# Nanobody edits against a Parcubacteria thioredoxin domain-containing protein

The target is a thioredoxin domain-containing protein from the Parcubacteria group, and the binder is a nanobody; each chain is numbered sequentially.

Target sequence: MTIMKIIKFTALWCADCIVMRKTWVEISETFPQLEIEEYDFDEHEDVLKNYDVKKVPLTIFLDAEGNEVLRLEGMQNKKDLMEIIEQNLK

Starting nanobody, the first parent sequence: QVQLVESGGGLVQAGGSLRLSCAASGATSGLLNMTWFRQAPGKEREFVAAVLVSSGSTTYLPSVKGRFTISRDNAKNTVYLQMSSLKPEDTAVYYCGGLVYDESGEIPFQQYWGQGTQVTVSS

Computed backbone of the complex, before any changes:
Amino acid sequence: MTIMKIIKFTALWCADCIVMRKTWVEISETFPQLEIEEYDFDEHEDVLKNYDVKKVPLTIFLDAEGNEVLRLEGMQNKKDLMEIIEQNLK
Amino acid sequence: QVQLVESGGGLVQAGGSLRLSCAASGATSGLLNMTWFRQAPGKEREFVAAVLVSSGSTTYLPSVKGRFTISRDNAKNTVYLQMSSLKPEDTAVYYCGGLVYDESGEIPFQQYWGQGTQVTVSS
Repeated sequence: MTIMKIIKFTALWCADCIVMRKTWVEISETFPQLEIEEYDFDEHEDVLKNYDVKKVPLTIFLDAEGNEVLRLEGMQNKKDLMEIIEQNLK
Repeated sequence: QVQLVESGGGLVQAGGSLRLSCAASGATSGLLNMTWFRQAPGKEREFVAAVLVSSGSTTYLPSVKGRFTISRDNAKNTVYLQMSSLKPEDTAVYYCGGLVYDESGEIPFQQYWGQGTQVTVSS
């Protein structure tokens, strides 16, 4: 399964989201072929409903056709996240 | 806000060359990368090339590697895609992208896109 796009949901009050920001900078630099979109949990009611977003941080992986292929709820460590991306990116 | 403006598209015969340009303006502090994507009619948008702002490192779609060269102007915030040995399969609208990280914003990661420029490669 090949991922092409990541949709992230975060919030300013979400401490885990803030902690993960440096990891996301590294991901964007390591995998510039990935499109990364970020949405505020307290905004974007339509997007939240479309993806059934319950809490943050939330990371959704989409394939080239826009289909959800993986969903990661909560805090992720850098190593695990980088491995998941590397194994599914092609 | 960042604005991205592409130029340089056009009609060219197979085997020919084109150079695309993308100028970024506005709040460009925090640009992490500048990218080229393309979309042919009825097809999914696909990644073509990227350059990292911090290191200058480049990444390419395998099918264009060796034919296309992405570069960033020393004058800043302008990226080029030199396309050579063009094939009809390269026909698409080419979009410039830029990912900005702004730690002070409500949404720190913001993806910007240009309007696109048409490249048509005739056989």

Every structure and effect described here is computed by a structure prediction model, not measured, and may not reflect real binding.

## I107V and F109K

In the parent sequence, two CDR3 residues lie against the target: Ile107 on Glu38, and Phe109 on Trp24, Val25 and Glu38, with a backbone hydrogen bond from Phe109 to Glu38. Is the effect of I107V plus F109K on affinity positive, negative, or null?

Result: Negative, and by a wide margin in the prediction. The model no longer places the binder with confidence, so there are no new contacts to read. Lysine gives up the aromatic ring that sat against Trp24 and Val25, which probably hurts, but the pair cannot show how much each edit contributes. The parent sequence stays.

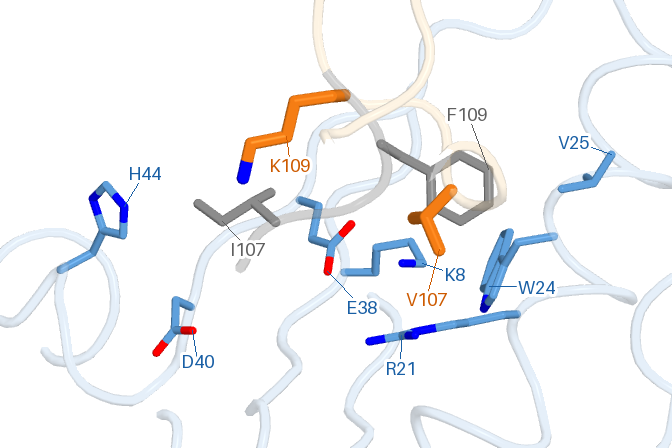
Close-up of F109K and I107V, with the old side chains gray, the new ones orange and the target's residues, including Trp24, Val25 and Glu38, blue. Throughout, dashed lines are the polar contacts of just the one model drawn; only those that persist from model to model count as bonds in the text.

## F109P

Here Phe109 changes alone, from the same starting contacts with the target's Trp24, Val25 and Glu38. In terms of binding, is the F109P variant an improvement or a regression over the parent sequence?

Result: A regression, predicted to be large. Again the model finds no placement it trusts. Proline is smaller and has no aromatic ring, so the likeliest loss is the contact with Trp24 and Val25. With no companion edit, this result belongs to position 109 itself. The parent sequence is unchanged.

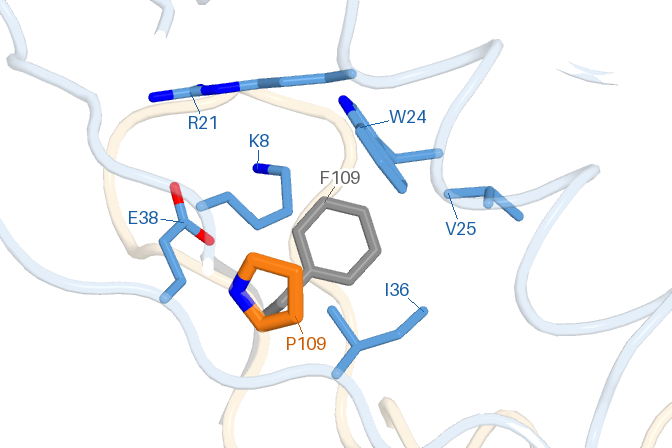
Close-up of F109P, the variant laid onto the earlier design's pose, near the target's Trp24, Val25 and Glu38.

## L52I and G105S

Leu52, in CDR2, rests on the target's Glu29 and Pro32. Gly105, in CDR3, only grazes Leu12 and Arg21. True or false: the variant with L52I and G105S would outperform the parent sequence in binding the target.

Result: True, it is predicted to outperform it by a wide margin. Ile52 and Ser105 touch the same target residues as before. The gains appear elsewhere: the side chain of Asn33 now hydrogen-bonds to the backbone of Ser28, and Trp113 to Glu35. The direct contacts do not explain so large a gain, nor which edit matters more. Both are carried forward into a new parent sequence.

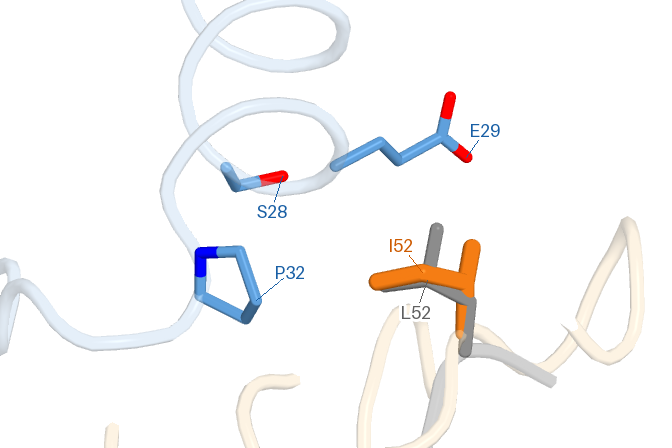
Close-up of L52I beside the target's Ser28, Glu29 and Pro32.

## Y101N and E103R

Both residues are in CDR3 and face the target's Arg21. Tyr101 lies on Arg21 and Val25, while Glu103 makes a backbone hydrogen bond to Arg21. Describe how the variant with Y101N and E103R binds the target compared with the parent sequence.

Result: It is predicted to bind more weakly, by a plain margin. Asn101 and Arg103 make only slight contact with Arg21 and Val25, and Leu32 comes away from Val25. New contacts from Leu99, Pro108 and Phe109 do not make up for this. One likely factor is that Arg103 brings a positive charge toward another positive charge, though the loss of the tyrosine ring may count as much. Neither edit is kept.

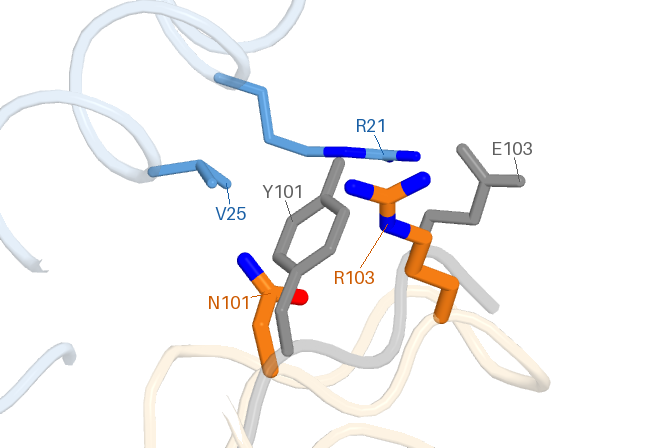
Close-up of Y101N and E103R beside the target's Arg21 and Val25.

## I107L

Ile107, in CDR3, sits against the target's Glu38. Imagine a version of this binder that differs from the parent sequence only by I107L. How would its affinity for the target compare?

Result: Comparable affinity is predicted, roughly unchanged. Leu107 reaches Tyr39 and Asp40 as well as Glu38, and neighboring Pro108 and Phe109 pick up contacts with Glu38 and Lys8. The two side chains are equally greasy and nearly the same size, which may be why little changes; extra contacts alone do not bring a gain. The parent sequence stays.

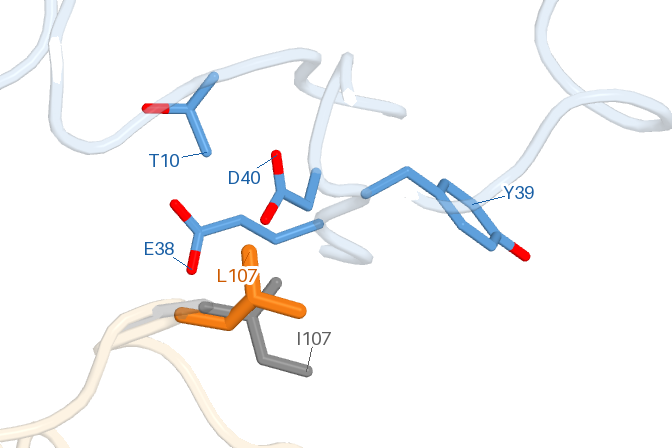
Close-up of I107L beside the target's Glu38, Tyr39 and Asp40.

## E106L and F109V

Glu106, in CDR3, lies on the target's Leu12 but close to the like-charged Asp40 and Glu43. Phe109 keeps its place on Trp24, Val25 and Glu38. Is the effect of E106L plus F109V on affinity positive, negative, or null?

Result: Negative, with a large predicted loss. The model has no confident placement for the complex. Removing the charge at 106 might have eased repulsion, yet valine at 109 is smaller than phenylalanine and has no ring, a probable cost in line with F109P. The separate effect of E106L stays unknown, and neither edit is carried forward.

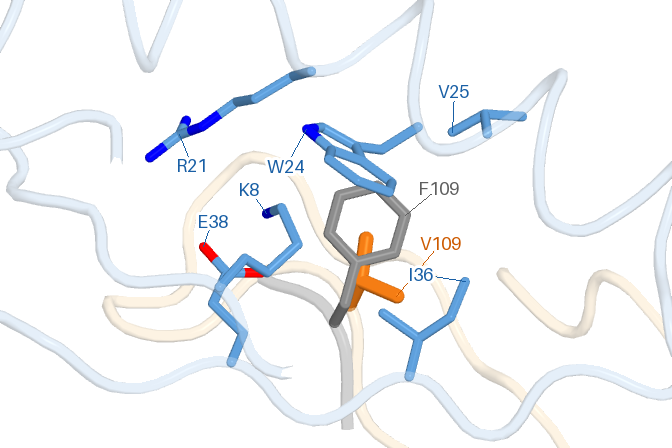
Close-up of F109V near the target's Trp24, Val25 and Glu38.

## A50V and S105Y

Ala50, in CDR2, rests on the target's Pro32. Ser105, in CDR3, lightly touches Leu12 and Arg21. In terms of binding, is the variant with A50V and S105Y an improvement or a regression over the parent sequence?

Result: A regression, and a large one in the prediction, with no reliable placement of the binder. Both edits add bulk, so crowding is a reasonable suspicion, but the model offers no contacts to test it and the two edits cannot be separated. The parent sequence stays.

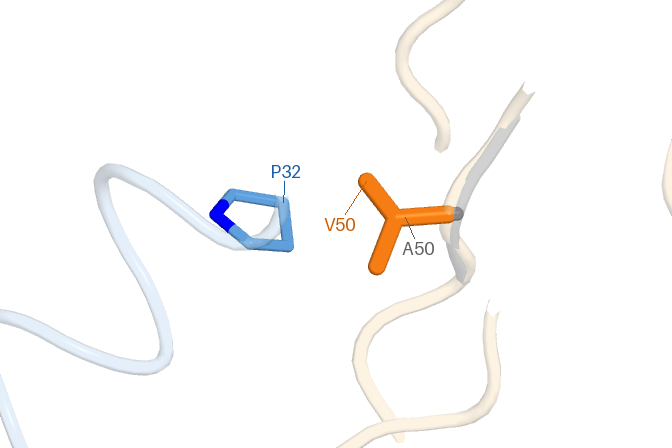
Close-up of A50V, the variant laid onto the earlier design's pose, near the target's Pro32.

## L32N and F109P

Leu32, in CDR1, lies on the target's Val25, and Phe109 on Trp24, Val25 and Glu38. True or false: the variant with L32N and F109P would outperform the parent sequence in binding the target.

Result: False, it is predicted to underperform by a wide margin. The binder settles in a different pose, where Pro109 meets Ala15, Ile18 and Val19 and Asn32 has no lasting contact. Loss of the aromatic ring at 109 is again the likely main cause, since F109P also fails alone; what L32N adds is unclear. Neither edit is kept.

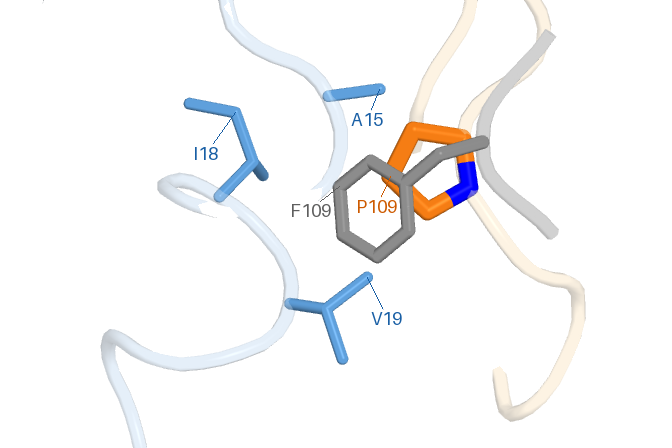
Close-up of F109P, the old binder laid onto the new pose, near the target's Ala15, Ile18 and Val19.

## P108L

Pro108, in CDR3, lies against the target's Arg21. Describe how the P108L variant binds the target compared with the parent sequence.

Result: It is predicted to bind more tightly, by a plain margin. Leu108 now rests on Glu38, Tyr39 and Asp40. Elsewhere, Leu99 gains Ile36 and Glu103 forms a salt bridge with Arg21, while Leu32 loses Val25 and Tyr101 loses Arg21. The new pairing of opposite charges is a likely contributor. P108L is carried forward into a new parent sequence.

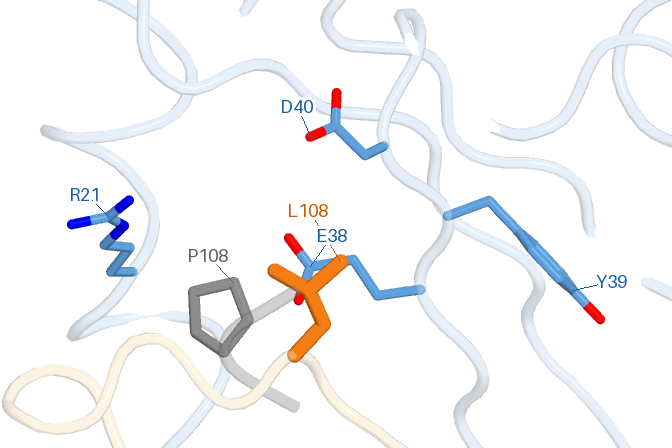
Close-up of P108L beside the target's Arg21, Glu38, Tyr39 and Asp40.

## L32T and E106Y

By now Leu32 only brushes the target's Ser28, and Glu106 only brushes Leu12. Imagine a version of this binder that differs from the parent sequence only by L32T and E106Y. How would its affinity for the target compare?

Result: Higher affinity is predicted, by a plain margin. Tyr106 lies on Leu12 and hydrogen-bonds to Asp40, Phe109 gains Ser28, and Thr32 has no steady contact. A neutral, polar aromatic probably suits this spot beside an acid better than glutamate does, though the pair was not split. Both edits are carried forward into a new parent sequence.

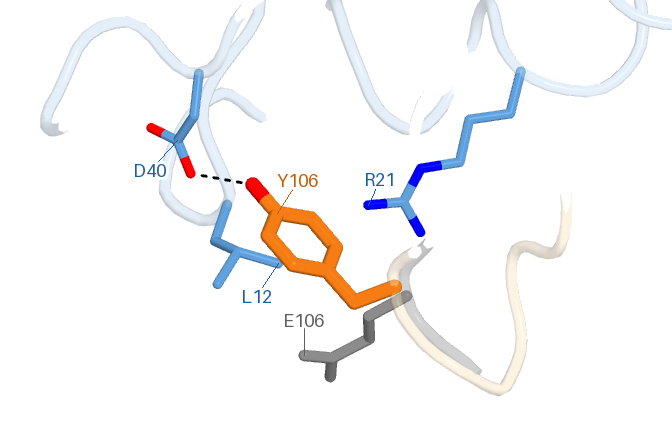
Close-up of E106Y beside the target's Leu12, Arg21 and Asp40.

## S54L and Q111H

Ser54, in CDR2, hydrogen-bonds to the target's Glu29. Gln111, in CDR3, lies on Glu35 and makes a backbone hydrogen bond to Glu37. Is the effect of S54L plus Q111H on affinity positive, negative, or null?

Result: Null, as predicted. Leu54 loses the bond to Glu29, while His111 keeps both of Gln111's contacts. The Ser54 bond may therefore be worth little, unless the other edit offsets its loss. The parent sequence stays.

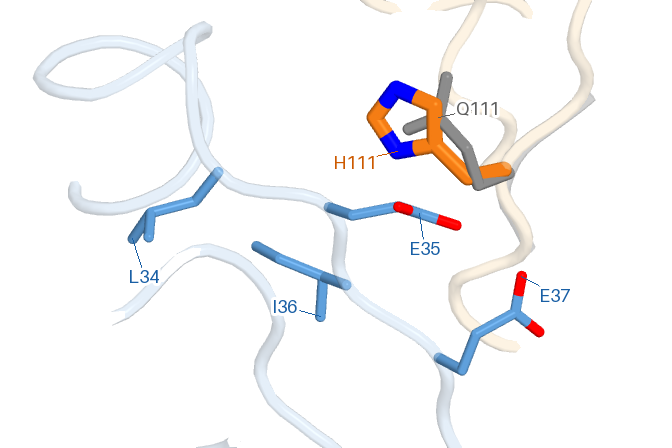
Close-up of Q111H beside the target's Glu35, Ile36 and Glu37.

## L99V and Y101T

Leu99 and Tyr101, both in CDR3, lie on the target's Ile36 and Val25 respectively. In terms of binding, is the variant with L99V and Y101T an improvement or a regression over the parent sequence?

Result: A regression, predicted to be large. The pose shifts: Val99 has no steady contact, Thr101 just grazes Val25, and Glu103 trades its salt bridge with Arg21 for a backbone hydrogen bond. Two smaller side chains probably fill this greasy area less well, but their shares cannot be told apart. Neither is kept.

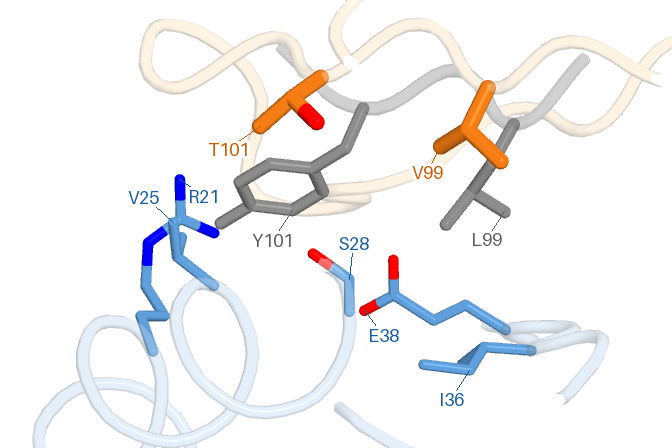
Close-up of Y101T and L99V near the target's Arg21, Val25 and Ile36.

## A50G and E103T

Ala50 touches the target's Pro32, and Glu103 holds its salt bridge with Arg21. True or false: the variant with A50G and E103T would outperform the parent sequence in binding the target.

Result: False, it is predicted to underperform, by a plain margin. Gly50 loses Pro32, though Phe47 picks it up. Thr103 still lies on Arg21 but has no charge to pair with it, a likely part of the loss. The parent sequence stays.

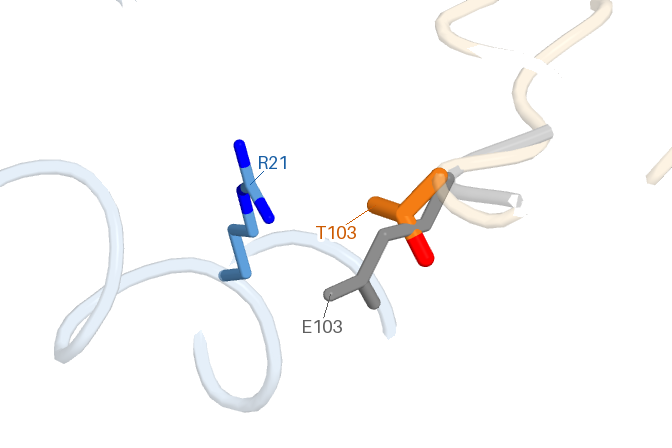
Close-up of E103T beside the target's Arg21.

## T35S and Y101G

Thr35, in CDR1, rests on the target's Pro32, and Tyr101 on Val25. Describe how the variant with T35S and Y101G binds the target compared with the parent sequence.

Result: It is predicted to bind far more weakly, with no dependable pose. Glycine has no side chain to cover Val25, which is the likelier cause, since serine is a much milder change from threonine. Neither edit is carried forward.

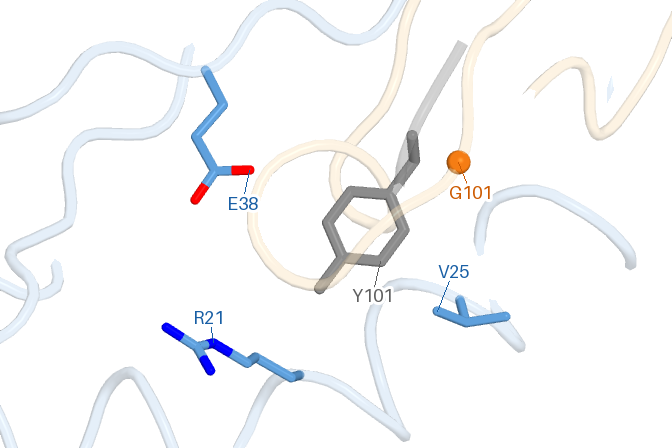
Close-up of Y101G, the variant laid onto the earlier design's pose, near the target's Arg21, Val25 and Glu38.

## Y106F and L108F

Tyr106 lies on the target's Leu12 and hydrogen-bonds to Asp40; Leu108 covers Glu38, Tyr39 and Asp40. Imagine a version of this binder that differs from the parent sequence only by Y106F and L108F. How would its affinity for the target compare?

Result: Lower affinity is predicted, by a plain margin. Phe106 keeps Leu12 but loses the bond to Asp40, while Phe108 keeps its contacts and adds Leu12. The missing hydrogen bond is the likelier reason, though L108F could share the blame. The parent sequence stays.

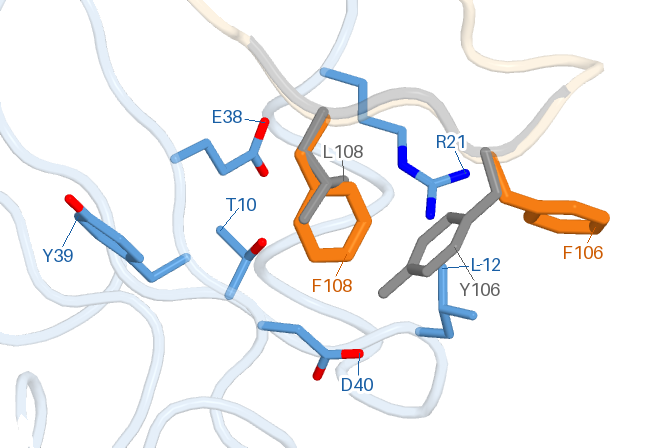
Close-up of L108F and Y106F beside the target's Leu12, Glu38, Tyr39 and Asp40.

## Y106I

Tyr106 changes alone this time, from the same contacts with the target's Leu12 and Asp40. Is the effect of Y106I on affinity positive, negative, or null?

Result: Negative, with a large predicted loss. Ile106 touches Ala11, Leu12 and Asp40 and makes a backbone hydrogen bond to Arg21, yet these do not compensate. Isoleucine has neither the ring nor the hydroxyl group, so it cannot replace the side-chain bond to Asp40. The edit is dropped.

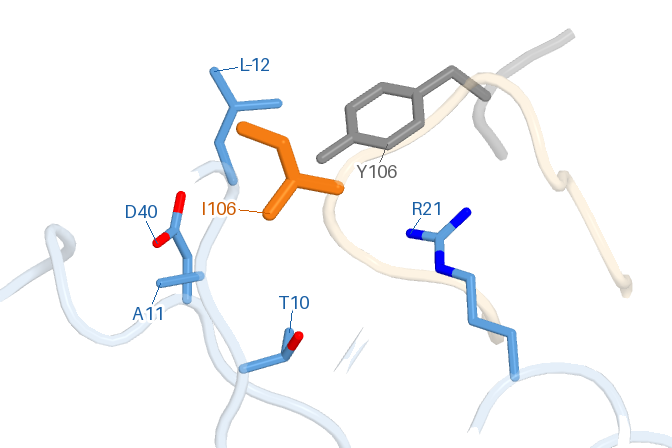
Close-up of Y106I, the old binder laid onto the new pose, near the target's Ala11, Leu12, Arg21 and Asp40.

## N33H and Q111R

The side chain of Asn33, in CDR1, hydrogen-bonds to the backbone of the target's Ser28. Gln111 lies on Glu35, with a backbone hydrogen bond to Glu37. In terms of binding, is the variant with N33H and Q111R an improvement or a regression over the parent sequence?

Result: A regression, predicted to be large. His33 keeps its bond and adds contacts with Ser28, Glu29 and Pro32. Arg111 stays on Glu35 but loses the bond to Glu37, and Leu99 leaves Ile36. Those losses may matter, but the contacts do not fully explain the size of the drop. The parent sequence stays.

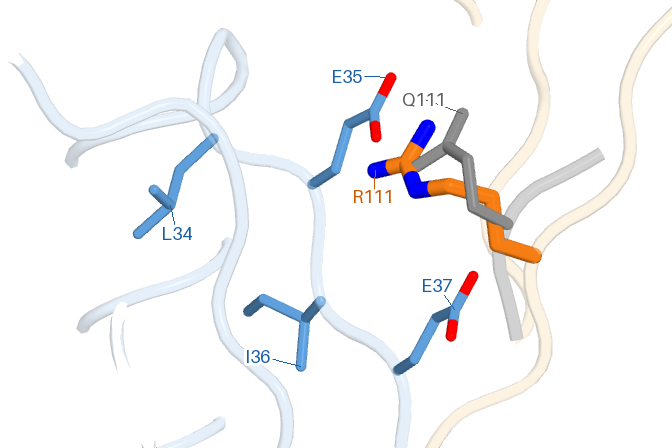
Close-up of Q111R beside the target's Glu35, Ile36 and Glu37.

## N33R and V100T

Asn33 holds the backbone of the target's Ser28, while Val100, in CDR3, has no steady contact. True or false: the variant with N33R and V100T would outperform the parent sequence in binding the target.

Result: False, the two are predicted to tie. Arg33 bonds to the backbones of Ser28 and Leu34 and lies on Pro32, but Ile52 loses Pro32 and Ser54 loses Glu29. Gains and losses may simply cancel. Neither edit is carried forward.

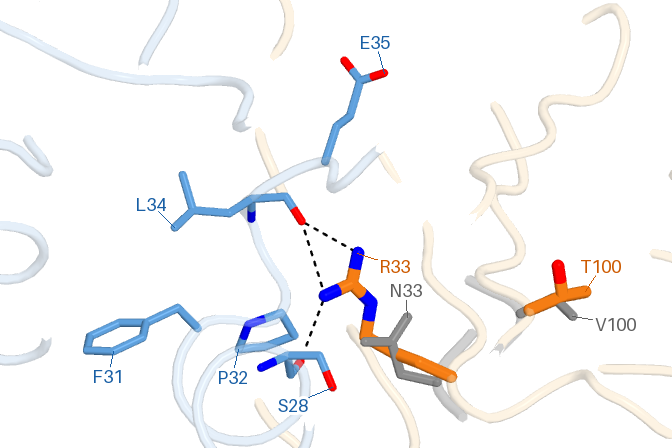
Close-up of N33R and V100T near the target's Ser28, Pro32 and Leu34.

## The final sequence

Which design stands at the end? It is the parent sequence carrying L32T, L52I, G105S, E106Y and P108L, predicted to bind far better than the starting nanobody.

Final nanobody: QVQLVESGGGLVQAGGSLRLSCAASGATSGLTNMTWFRQAPGKEREFVAAVIVSSGSTTYLPSVKGRFTISRDNAKNTVYLQMSSLKPEDTAVYYCGGLVYDESSYILFQQYWGQGTQVTVSS

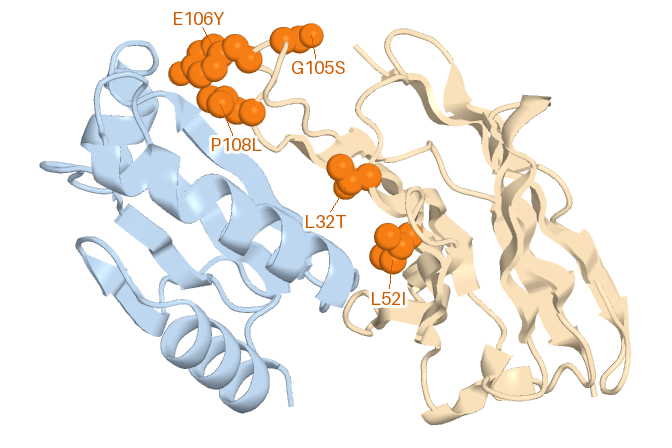
The whole final complex, with the target pale blue, the binder pale orange and the side chains that differ from the start shown as orange spheres.

## What does this target want from a binder?

The predictions favor a CDR3 that carries most of the interface. Position 109 wants a large aromatic: phenylalanine covers the target's Trp24 and Val25, proline fails there even alone, and lysine and valine fail in pairs. Position 106 favors tyrosine, which joins contact with Leu12 to a hydrogen bond with Asp40; isoleucine alone is far worse. At 108, leucine beats proline, while phenylalanine was tried only beside Y106F.

Near Arg21 and Val25, the predictions favor keeping Tyr101 and an acid at 103. Every replacement tried there did worse, but always with a second edit. Leu99 against Ile36 and the small Ala50 against Pro32 also look worth keeping, with the same doubt. Ile52 is favored only as a partner of Ser105.

Other positions look more forgiving. Leucine serves as well as isoleucine at 107, and paired edits at 33, 54 and 111 sometimes cost nothing, although N33H with Q111R costs a great deal. What to avoid, then, is losing the ring at 109, losing tyrosine's polar contact at 106, or setting a positive charge against Arg21. Nor should added contacts be taken as proof of a gain: several variants here make new ones and are still predicted to be no better, or worse.